Student: The target is an acyl-CoA thioester hydrolase from Caldanaerobius. What are the two starting sequences?

Target: MHTTKVRVRYAETDQMGVAYNVNYFIWFEVGRTEYMRDINIPYSLLEKKGIFMPVVENHCRYIKPALYDQLLTINTKITELRAASIKFQYEILDGEELLAEGYVKLAFTDKNMRPINMKKMYADLWEILDKYCEDDE
Starting binder: MSFNVKLEVESDKFTAEFTFKPDEDSAPLVVRYTFEFEDSLLKYLKKNRDSLRKQLRELGKRFVFDYFFADEEEEEEEEEEE

Computed backbone of the complex, before any changes:
Amino acid sequence: MHTTKVRVRYAETDQMGVAYNVNYFIWFEVGRTEYMRDINIPYSLLEKKGIFMPVVENHCRYIKPALYDQLLTINTKITELRAASIKFQYEILDGEELLAEGYVKLAFTDKNMRPINMKKMYADLWEILDKYCEDDE
Amino acid sequence: MSFNVKLEVESDKFTAEFTFKPDEDSAPLVVRYTFEFEDSLLKYLKKNRDSLRKQLRELGKRFVFDYFFADEEEEEEEEEEE
């Protein structure tokens, strides 16, 4: 499981200081991007190899509002890896308080959004991702 | 090419599904966003309905919108000095 921090900014909130709901998906992306960087497979490396990861599904369960100036903890883990797709699961916390949880499913594609078989075409990278995959048990 | 948006609204859940097919040789790209709310937040759901539509448009711009809503004339430009 990977952890990163994000400060809730004024522009991300409404007049009452409550974060807009779509910003949680952006925070998921931050967590995913930093996760991939820390395992030495940054998005820039994948893109140079012609590998892209478009989002197929984004799900957020909102439990408590995130507020302006809170320092959020974003916990990220890989929970499913398939030959042509990957799933990340997330928690967003303020201290120990769970604010939201969710998941993102992504496909592995070429630059034209055509699926690629990551397991066959990029076995070394796929095996690294598989090593970090944590089943939801 | 073709583009379709489907919005489903339930008492505690919003689902927006974007379908884009760039050409005859490509499978449709389908992206689904689900906003699920605990009961204590349902009043924000009513208050944020129009805001949620705006939020979905902005989200589309980050990744999906460039393919589905590539109408640069509808975007407010940043100040040119930036």

Tutor: Those are the two chains. Every structure here, and every rise or fall in binding, comes from computation; no experiment has confirmed any of it.

Student: Begin with L41N, in the binder loop just after strand 3. What does it do?

Tutor: Computed binding hardly moves, so the template stays as it is. Leu41 packs on the target's Tyr62, Ile63, Lys64 and Pro65. Asn41 instead hydrogen-bonds through its side chain to the backbone of Tyr62 and Ile63. Perhaps the new polar contacts make up for the lost nonpolar packing.

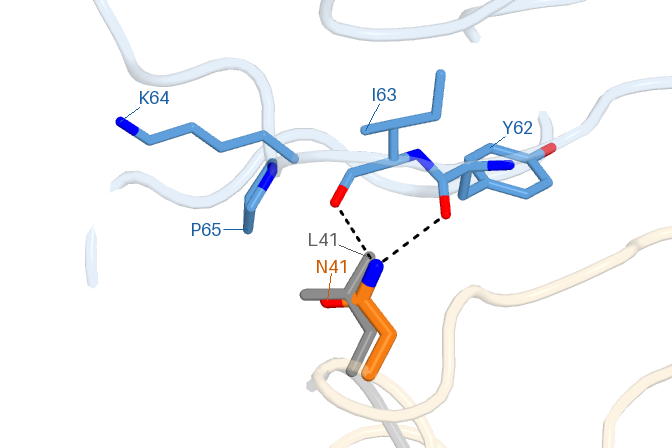
The L41N swap, with the old side chain in gray, the new one in orange and the target's Tyr62, Ile63, Lys64 and Pro65 in blue. Dashes in these pictures mark polar contacts in a single prediction; the text counts only contacts that most of the models share.

Student: Next, L59N, on the binder's helix 1?

Tutor: Computed binding goes down, and the template is kept. Leu59 has no lasting contact with the target in this template, and the model can't place Asn59 reliably. The contacts therefore leave the drop unexplained.

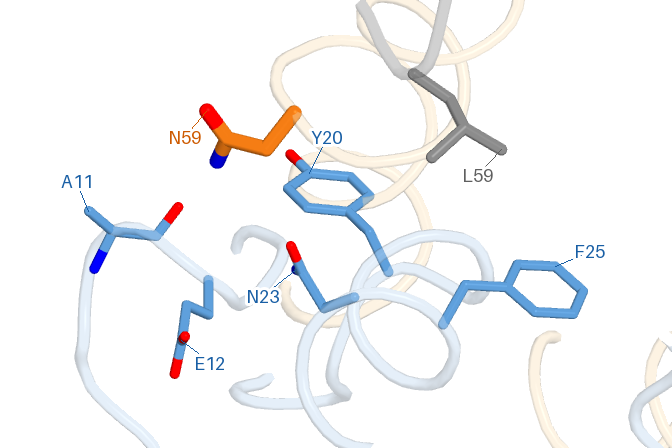
L59N laid onto the earlier design's pose, near the target's Tyr20, Asn23 and Phe25.

Student: What about two swaps together, E38Q in the loop after strand 3 and R62M on helix 1?

Tutor: There is no real change in computed binding, and the pair is not carried forward. Glu38 forms a salt bridge with the target's Arg61, packs on Ile63, and pairs backbone to backbone with Tyr62. Arg62 of the binder has no steady target contact. Gln is neutral and can't form a salt bridge, so that bridge may matter less than it looks, though R62M could be masking a cost. The new side chains have no dependable placement.

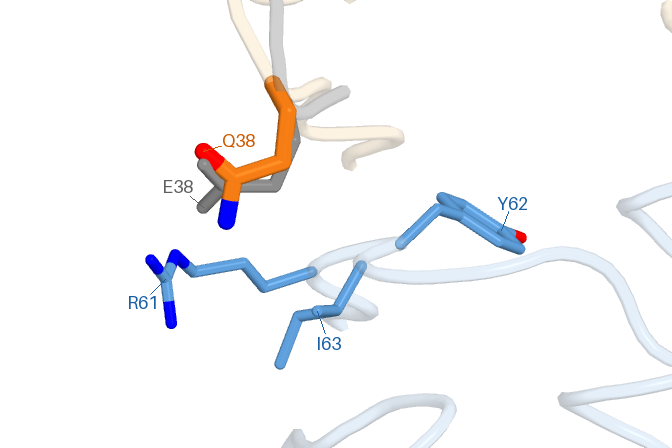
The E38Q swap beside the target's Arg61, Tyr62 and Ile63.

Student: And R62E alone, which reverses the charge at that helix position?

Tutor: Computed binding again stays about level, and the template doesn't change. Binder Arg62 makes no steady contact with the target, which probably explains why even a reversed charge matters little. The pose of Glu62 itself is uncertain.

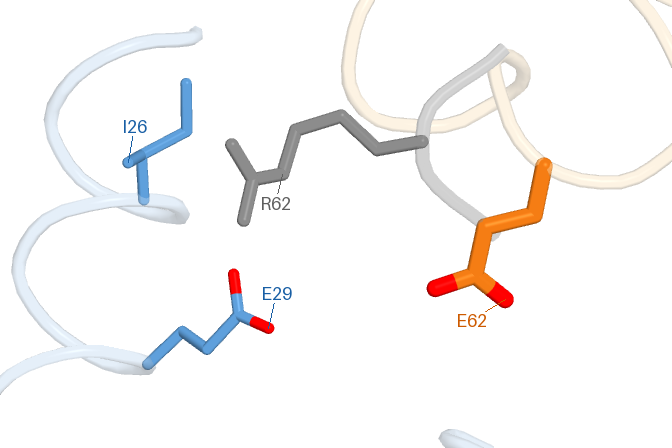
R62E laid onto the earlier design's pose, near the target's Ile26 and Glu29.

Student: Now E36R, in the middle of strand 3?

Tutor: Down goes the computed binding, and the template stands. Glu36 hydrogen-bonds to the target's His59 and packs on Arg61, while its backbone pairs with Cys60 and Tyr62. Arg36 would bring a positive charge toward Arg61, also positive, and that repulsion is a likely reason. The model gives no trustworthy pose for it.

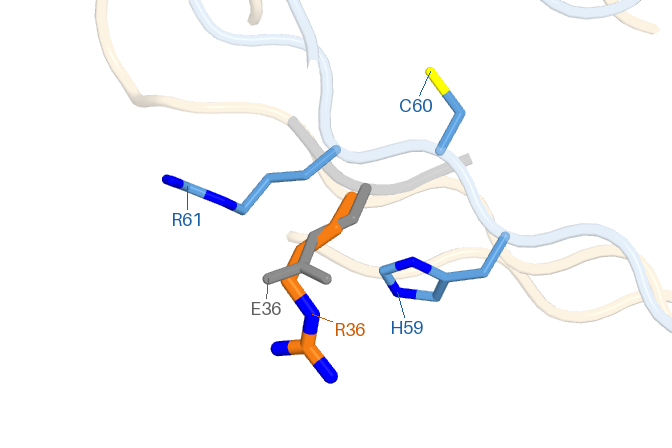
The E36R swap beside the target's His59, Cys60 and Arg61.

Student: Suppose strand 3 takes two swaps at once, Y33W and E36A?

Tutor: This design also loses computed binding, so neither swap is kept. Tyr33 packs on the target's Phe25 and Asn58, and Glu36 has the His59 and Arg61 contacts just described. Ala is too small and nonpolar to replace Glu's hydrogen bond, which may account for part of the loss. Trp33 could share the blame; the pair can't be separated, and neither new side chain is placed with confidence.

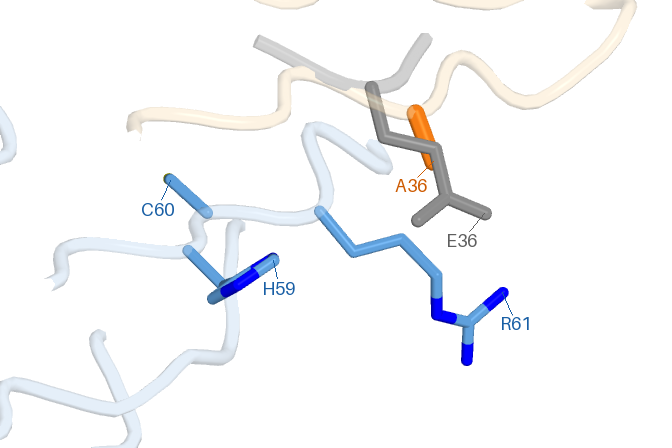
The E36A swap beside the target's His59, Cys60 and Arg61.

Student: Then Y33Q, joined by K47M on helix 1?

Tutor: The prediction is weaker binding, and the template remains. Lys47 has no steady target contact, whereas Tyr33 packs on Phe25 and Asn58 of the target. Gln has no aromatic ring to set against Phe25, a plausible reason for the drop, although K47M is not ruled out. Both new poses are unclear.

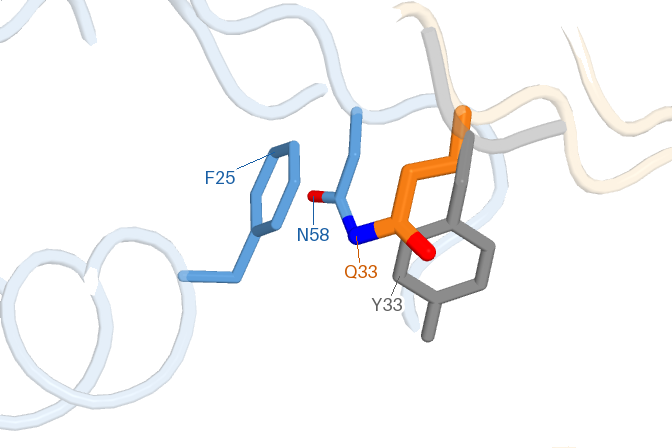
The Y33Q swap beside the target's Phe25 and Asn58.

Student: Does Y33R, on its own, tell us more?

Tutor: It does: computed binding falls with this single swap, and the template holds. Tyr33's packing on Phe25 and Asn58 is what is at stake. Arg is charged and has no aromatic ring, so it probably suits Phe25 poorly, but its modelled position is not reliable.

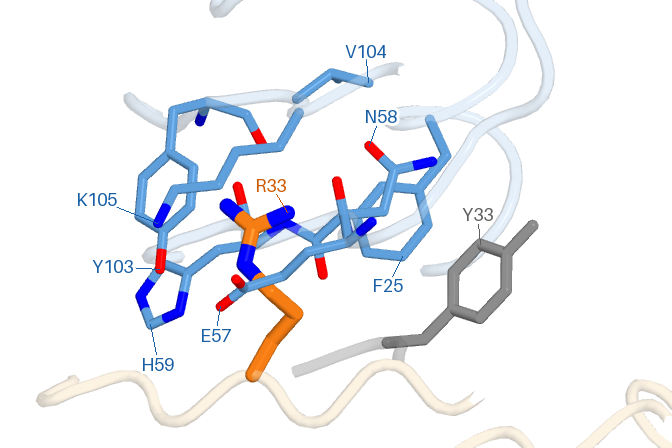
Y33R laid onto the earlier design's pose, near the target's Phe25, Asn58 and His59.

Student: Two residues along strand 3, what does F35M do?

Tutor: Computed binding goes up by a large margin, and F35M joins the template. Met35 packs on the same target residues as Phe35 did: Asn21, Val22, Phe25 and Tyr62. Met is also nonpolar, which fits the contact being kept. Elsewhere, binder Tyr33 now reaches Val55, Tyr44 hydrogen-bonds to Asn21 and Leu52 packs on Asn21, while Leu41 loses Lys64. These shifts accompany the gain without proving its cause.

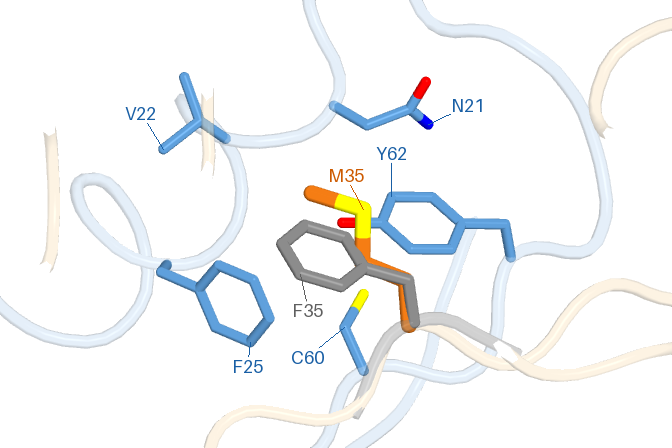
The F35M swap beside the target's Asn21, Val22, Phe25 and Tyr62.

Student: With Met35 in place, what about D23F, in a binder loop, plus L59G on helix 1?

Tutor: Together they raise computed binding, and both enter the template. Asp23 touches nothing steadily, whereas Phe23 packs on the target's Asn112 and Arg114. Leu59, which in this template packs on Val22 and Phe25, becomes a Gly that only grazes Val22. Nearby, binder Pro22 gains Met113, Leu41 gains Pro65, and Val31 moves from Val55 to Val56. The new Phe23 contact may help, but the two swaps were never tested apart.

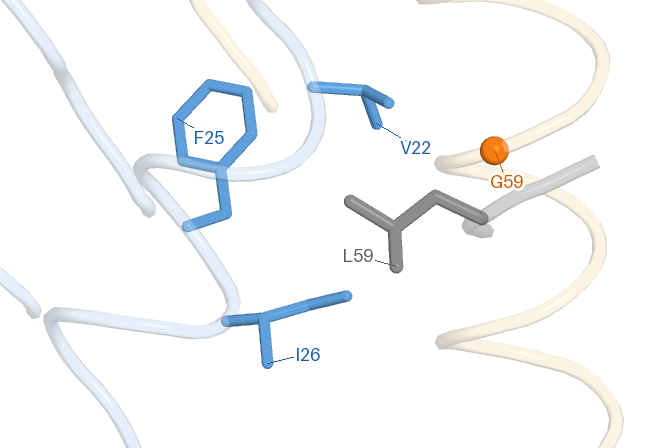
The L59G swap beside the target's Val22, Phe25 and Ile26.

Student: V64T, also on helix 1, looks like a small change. Is it?

Tutor: Not by this prediction: computed binding drops sharply, and the template is unchanged. Val64 has no steady contact with the target, and Thr64 can't be placed with confidence, so the interface offers no explanation.

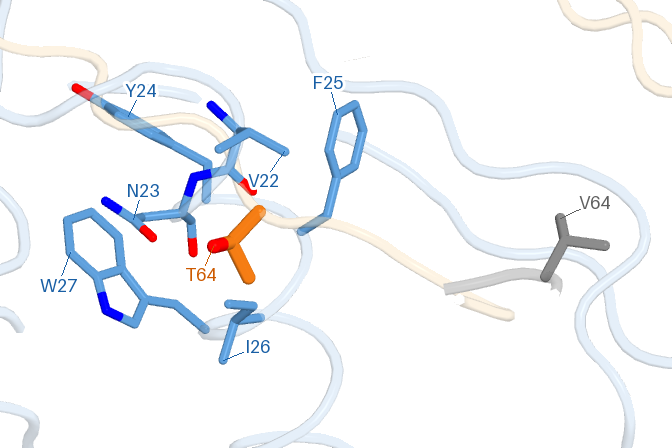
V64T laid onto the earlier design's pose, near the target's Val22, Phe25 and Ile26.

Student: Back to the loop, with L41E, and Q55M on helix 1 alongside it?

Tutor: A steep fall in computed binding, and both are dropped. Leu41 now packs on the target's Tyr62, Ile63 and Pro65. Gln55 packs on Tyr20 and Val22, and its side chain hydrogen-bonds to the backbone of Asn21 and Val22. Met can't make those hydrogen bonds, and that may hurt, but Glu41 might be equally at fault. Neither replacement has a firm pose.

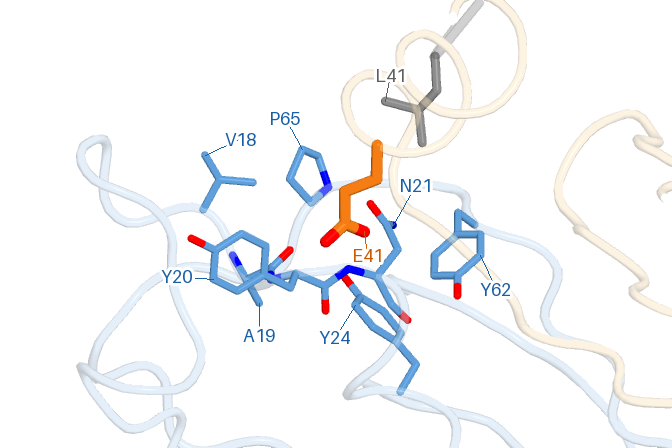
L41E laid onto the earlier design's pose, near the target's Tyr62 and Pro65.

Student: How about T34I in strand 3 with F63L on helix 1?

Tutor: Computed binding goes far down, so the template survives intact. Thr34 packs on the target's His59, and its backbone pairs with Asn58 and Cys60. Phe63 packs on Val22, Phe25 and Ile26. Leu stays nonpolar but has no aromatic ring, which could weaken that contact. The loss can't be assigned to either swap, and the new side chains are poorly defined.

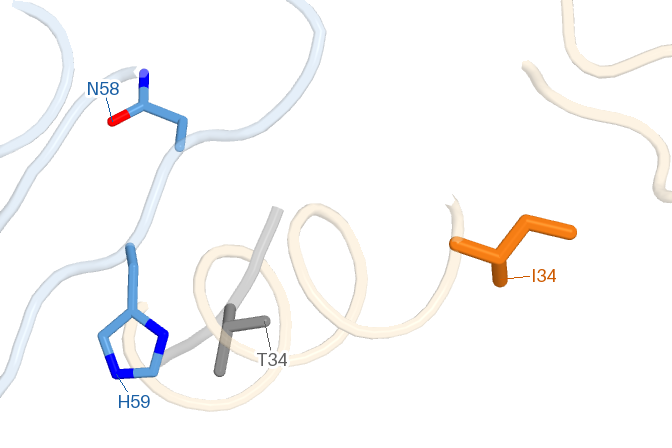
T34I laid onto the earlier design's pose, near the target's Asn58 and His59.

Student: We saw E38Q earlier. What happens with E38K, alone?

Tutor: Computed binding goes down heavily, and Glu38 stays in the template. The salt bridge with the target's Arg61 disappears, as does the packing on Tyr62; the backbone pairing with Tyr62 and the packing on Ile63 remain. Lys puts a positive charge near the positive Arg61, so repulsion is a likely cause. The neutral Gln, tried with R62M in an earlier template, brought no such fall.

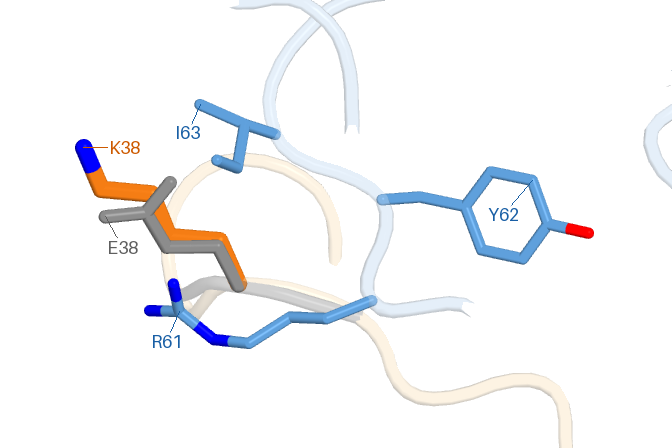
The E38K swap beside the target's Arg61, Tyr62 and Ile63.

Student: On helix 1, does L52I change anything?

Tutor: Yes, computed binding rises, and Ile52 becomes part of the template. Yet the contacts look thinner: Leu52 packs on the target's Asn21, Ile52 hardly meets it, and binder Gln55 loses its packing on Val22. The listed contacts don't account for the gain.

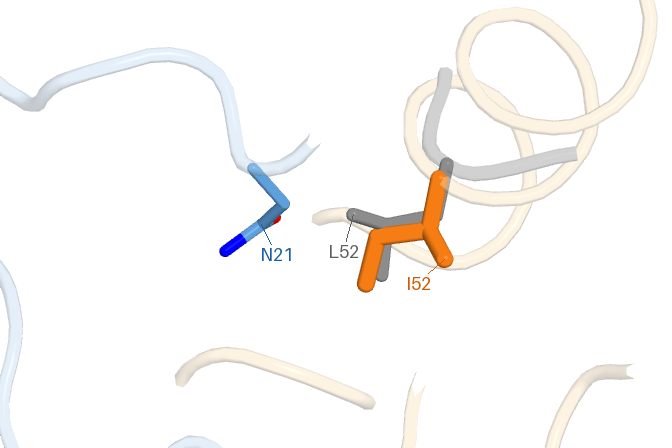
The L52I swap beside the target's Asn21.

Student: And its neighbor on the helix, S51K?

Tutor: Here computed binding declines, and the template keeps Ser51. Neither Ser51 nor Lys51 holds a steady contact with the target. The one listed difference is that binder Leu41 no longer packs on Pro65, too little to explain the result.

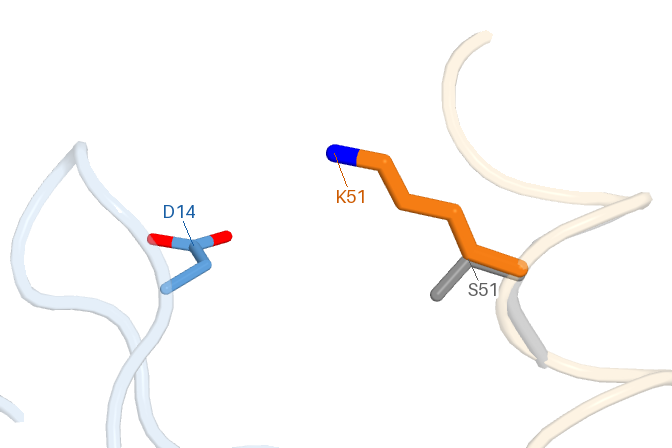
The S51K swap, drawn with the target's Asp14.

Student: What of Y44N and F63E together, both on helix 1?

Tutor: They cut computed binding severely, and the template is retained. Tyr44's hydrogen bond to the target's Asn21 is lost. Phe63 gives up its packing on Val22, Phe25 and Ile26, and Glu63 sits close to the target's Glu29, a like charge that probably repels it. Binder Leu29 gains Met113 and Gln55 regains Val22, but Glu38 loses its packing on Arg61, Ser40 its hydrogen bond to the backbone of Ile63, and Leu41 its packing on Ile63. How much each swap costs is unknown.

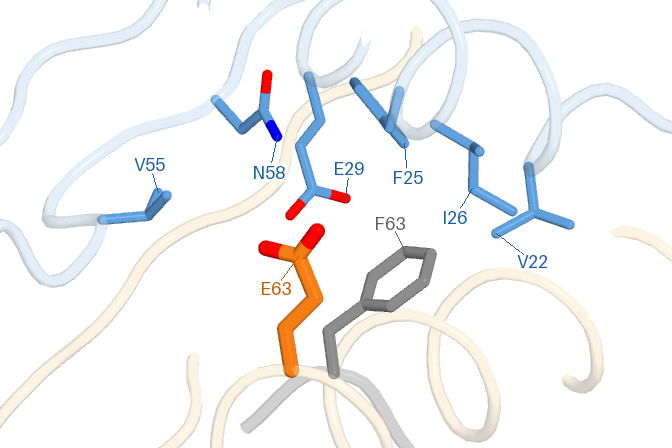
The F63E swap beside the target's Val22, Phe25, Ile26 and Glu29.

Student: Can helix 1 take two Asn residues, I52N and F68N?

Tutor: The prediction is a big loss of binding, and the template stays put. Ile52 only brushes the target's Asn21, while Phe68 packs on Pro54 and Met113. Polar Asn is a poor match for those two nonpolar neighbors, so F68N may contribute, but the swaps came as a pair and neither pose is dependable.

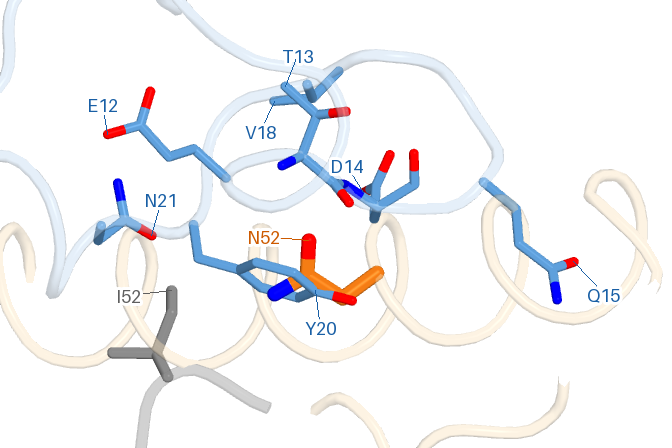
I52N laid onto the earlier design's pose, near the target's Val18, Tyr20 and Asn21.

Student: T34I again, this time with S40L in the loop after strand 3?

Tutor: Computed binding plunges, and neither swap is adopted. Thr34 has its packing on the target's His59, and Ser40's side chain hydrogen-bonds to the backbone of Ile63. Leu can't form that bond through its side chain, a possible reason for the loss. T34I has now appeared in two sharp falls, always with a partner, so its own effect is still open. The modelled positions are uncertain here too.

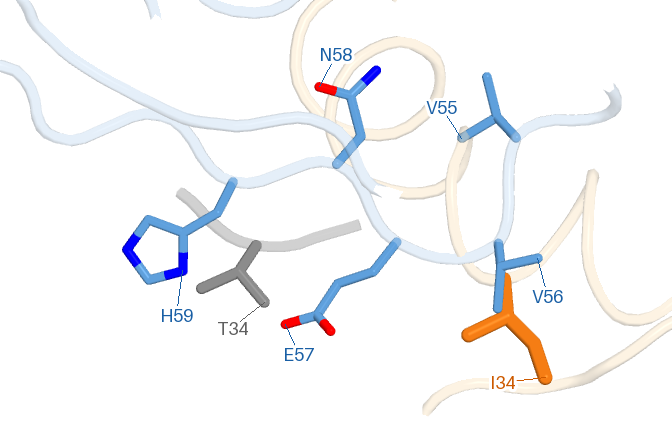
T34I laid onto the earlier design's pose, near the target's Val55, Asn58 and His59.

Student: So which design comes out best?

Tutor: The template carrying F35M, D23F, L59G and L52I, whose computed binding is far above that of the starting design.

Best design: MSFNVKLEVESDKFTAEFTFKPFEDSAPLVVRYTMEFEDSLLKYLKKNRDSIRKQLREGGKRFVFDYFFADEEEEEEEEEEE

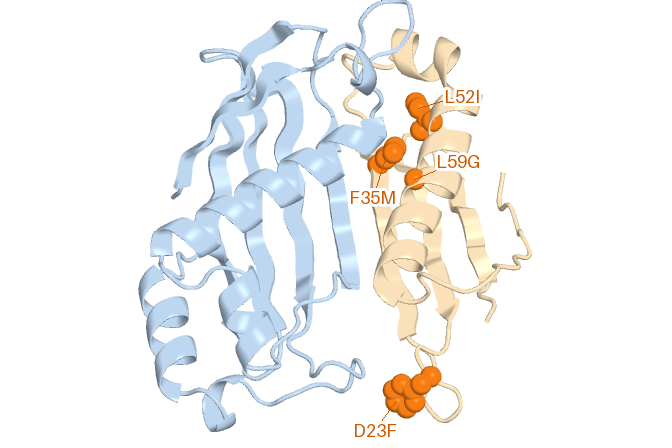
The whole final complex, target in pale blue and binder in pale orange, with the side chains that differ from the start as orange spheres.

Student: What, then, does this target want from a binder?

Tutor: The predictions favor a strand 3 that pairs backbone to backbone with the target's Val56, Asn58, Cys60 and Tyr62, with suitable side chains along it. At 33 they favor Tyr against Phe25 and Asn58: Arg alone lowers computed binding, and Gln and Trp do so in company. At 35 they favor a nonpolar side chain, with Met well ahead of Phe. At 36 and 38, near the target's Arg61, positive charge is the thing to avoid. Glu serves at both, though neutral Gln at 38 brought no clear change when paired with R62M.

On helix 1, the models keep nonpolar Phe63 by Val22, Phe25 and Ile26, and Phe68 by Pro54 and Met113. They also keep Tyr44 and Gln55, which hydrogen-bond around Asn21. Every swap at these four came with another, so their individual worth is a reasonable guess. The same doubt covers Thr34 and Ser40, and the benefit of Phe23 beside Asn112 and Arg114.

Position 41 tolerates Leu or Asn in the starting design, while Glu there is tested only alongside Q55M. Contact alone is no full guide, either: V64T costs a great deal at a position that doesn't touch the target, and L52I gains while touching it less. The predictions favor leaving Val64 alone and keeping Ile52, for reasons the contacts don't reveal.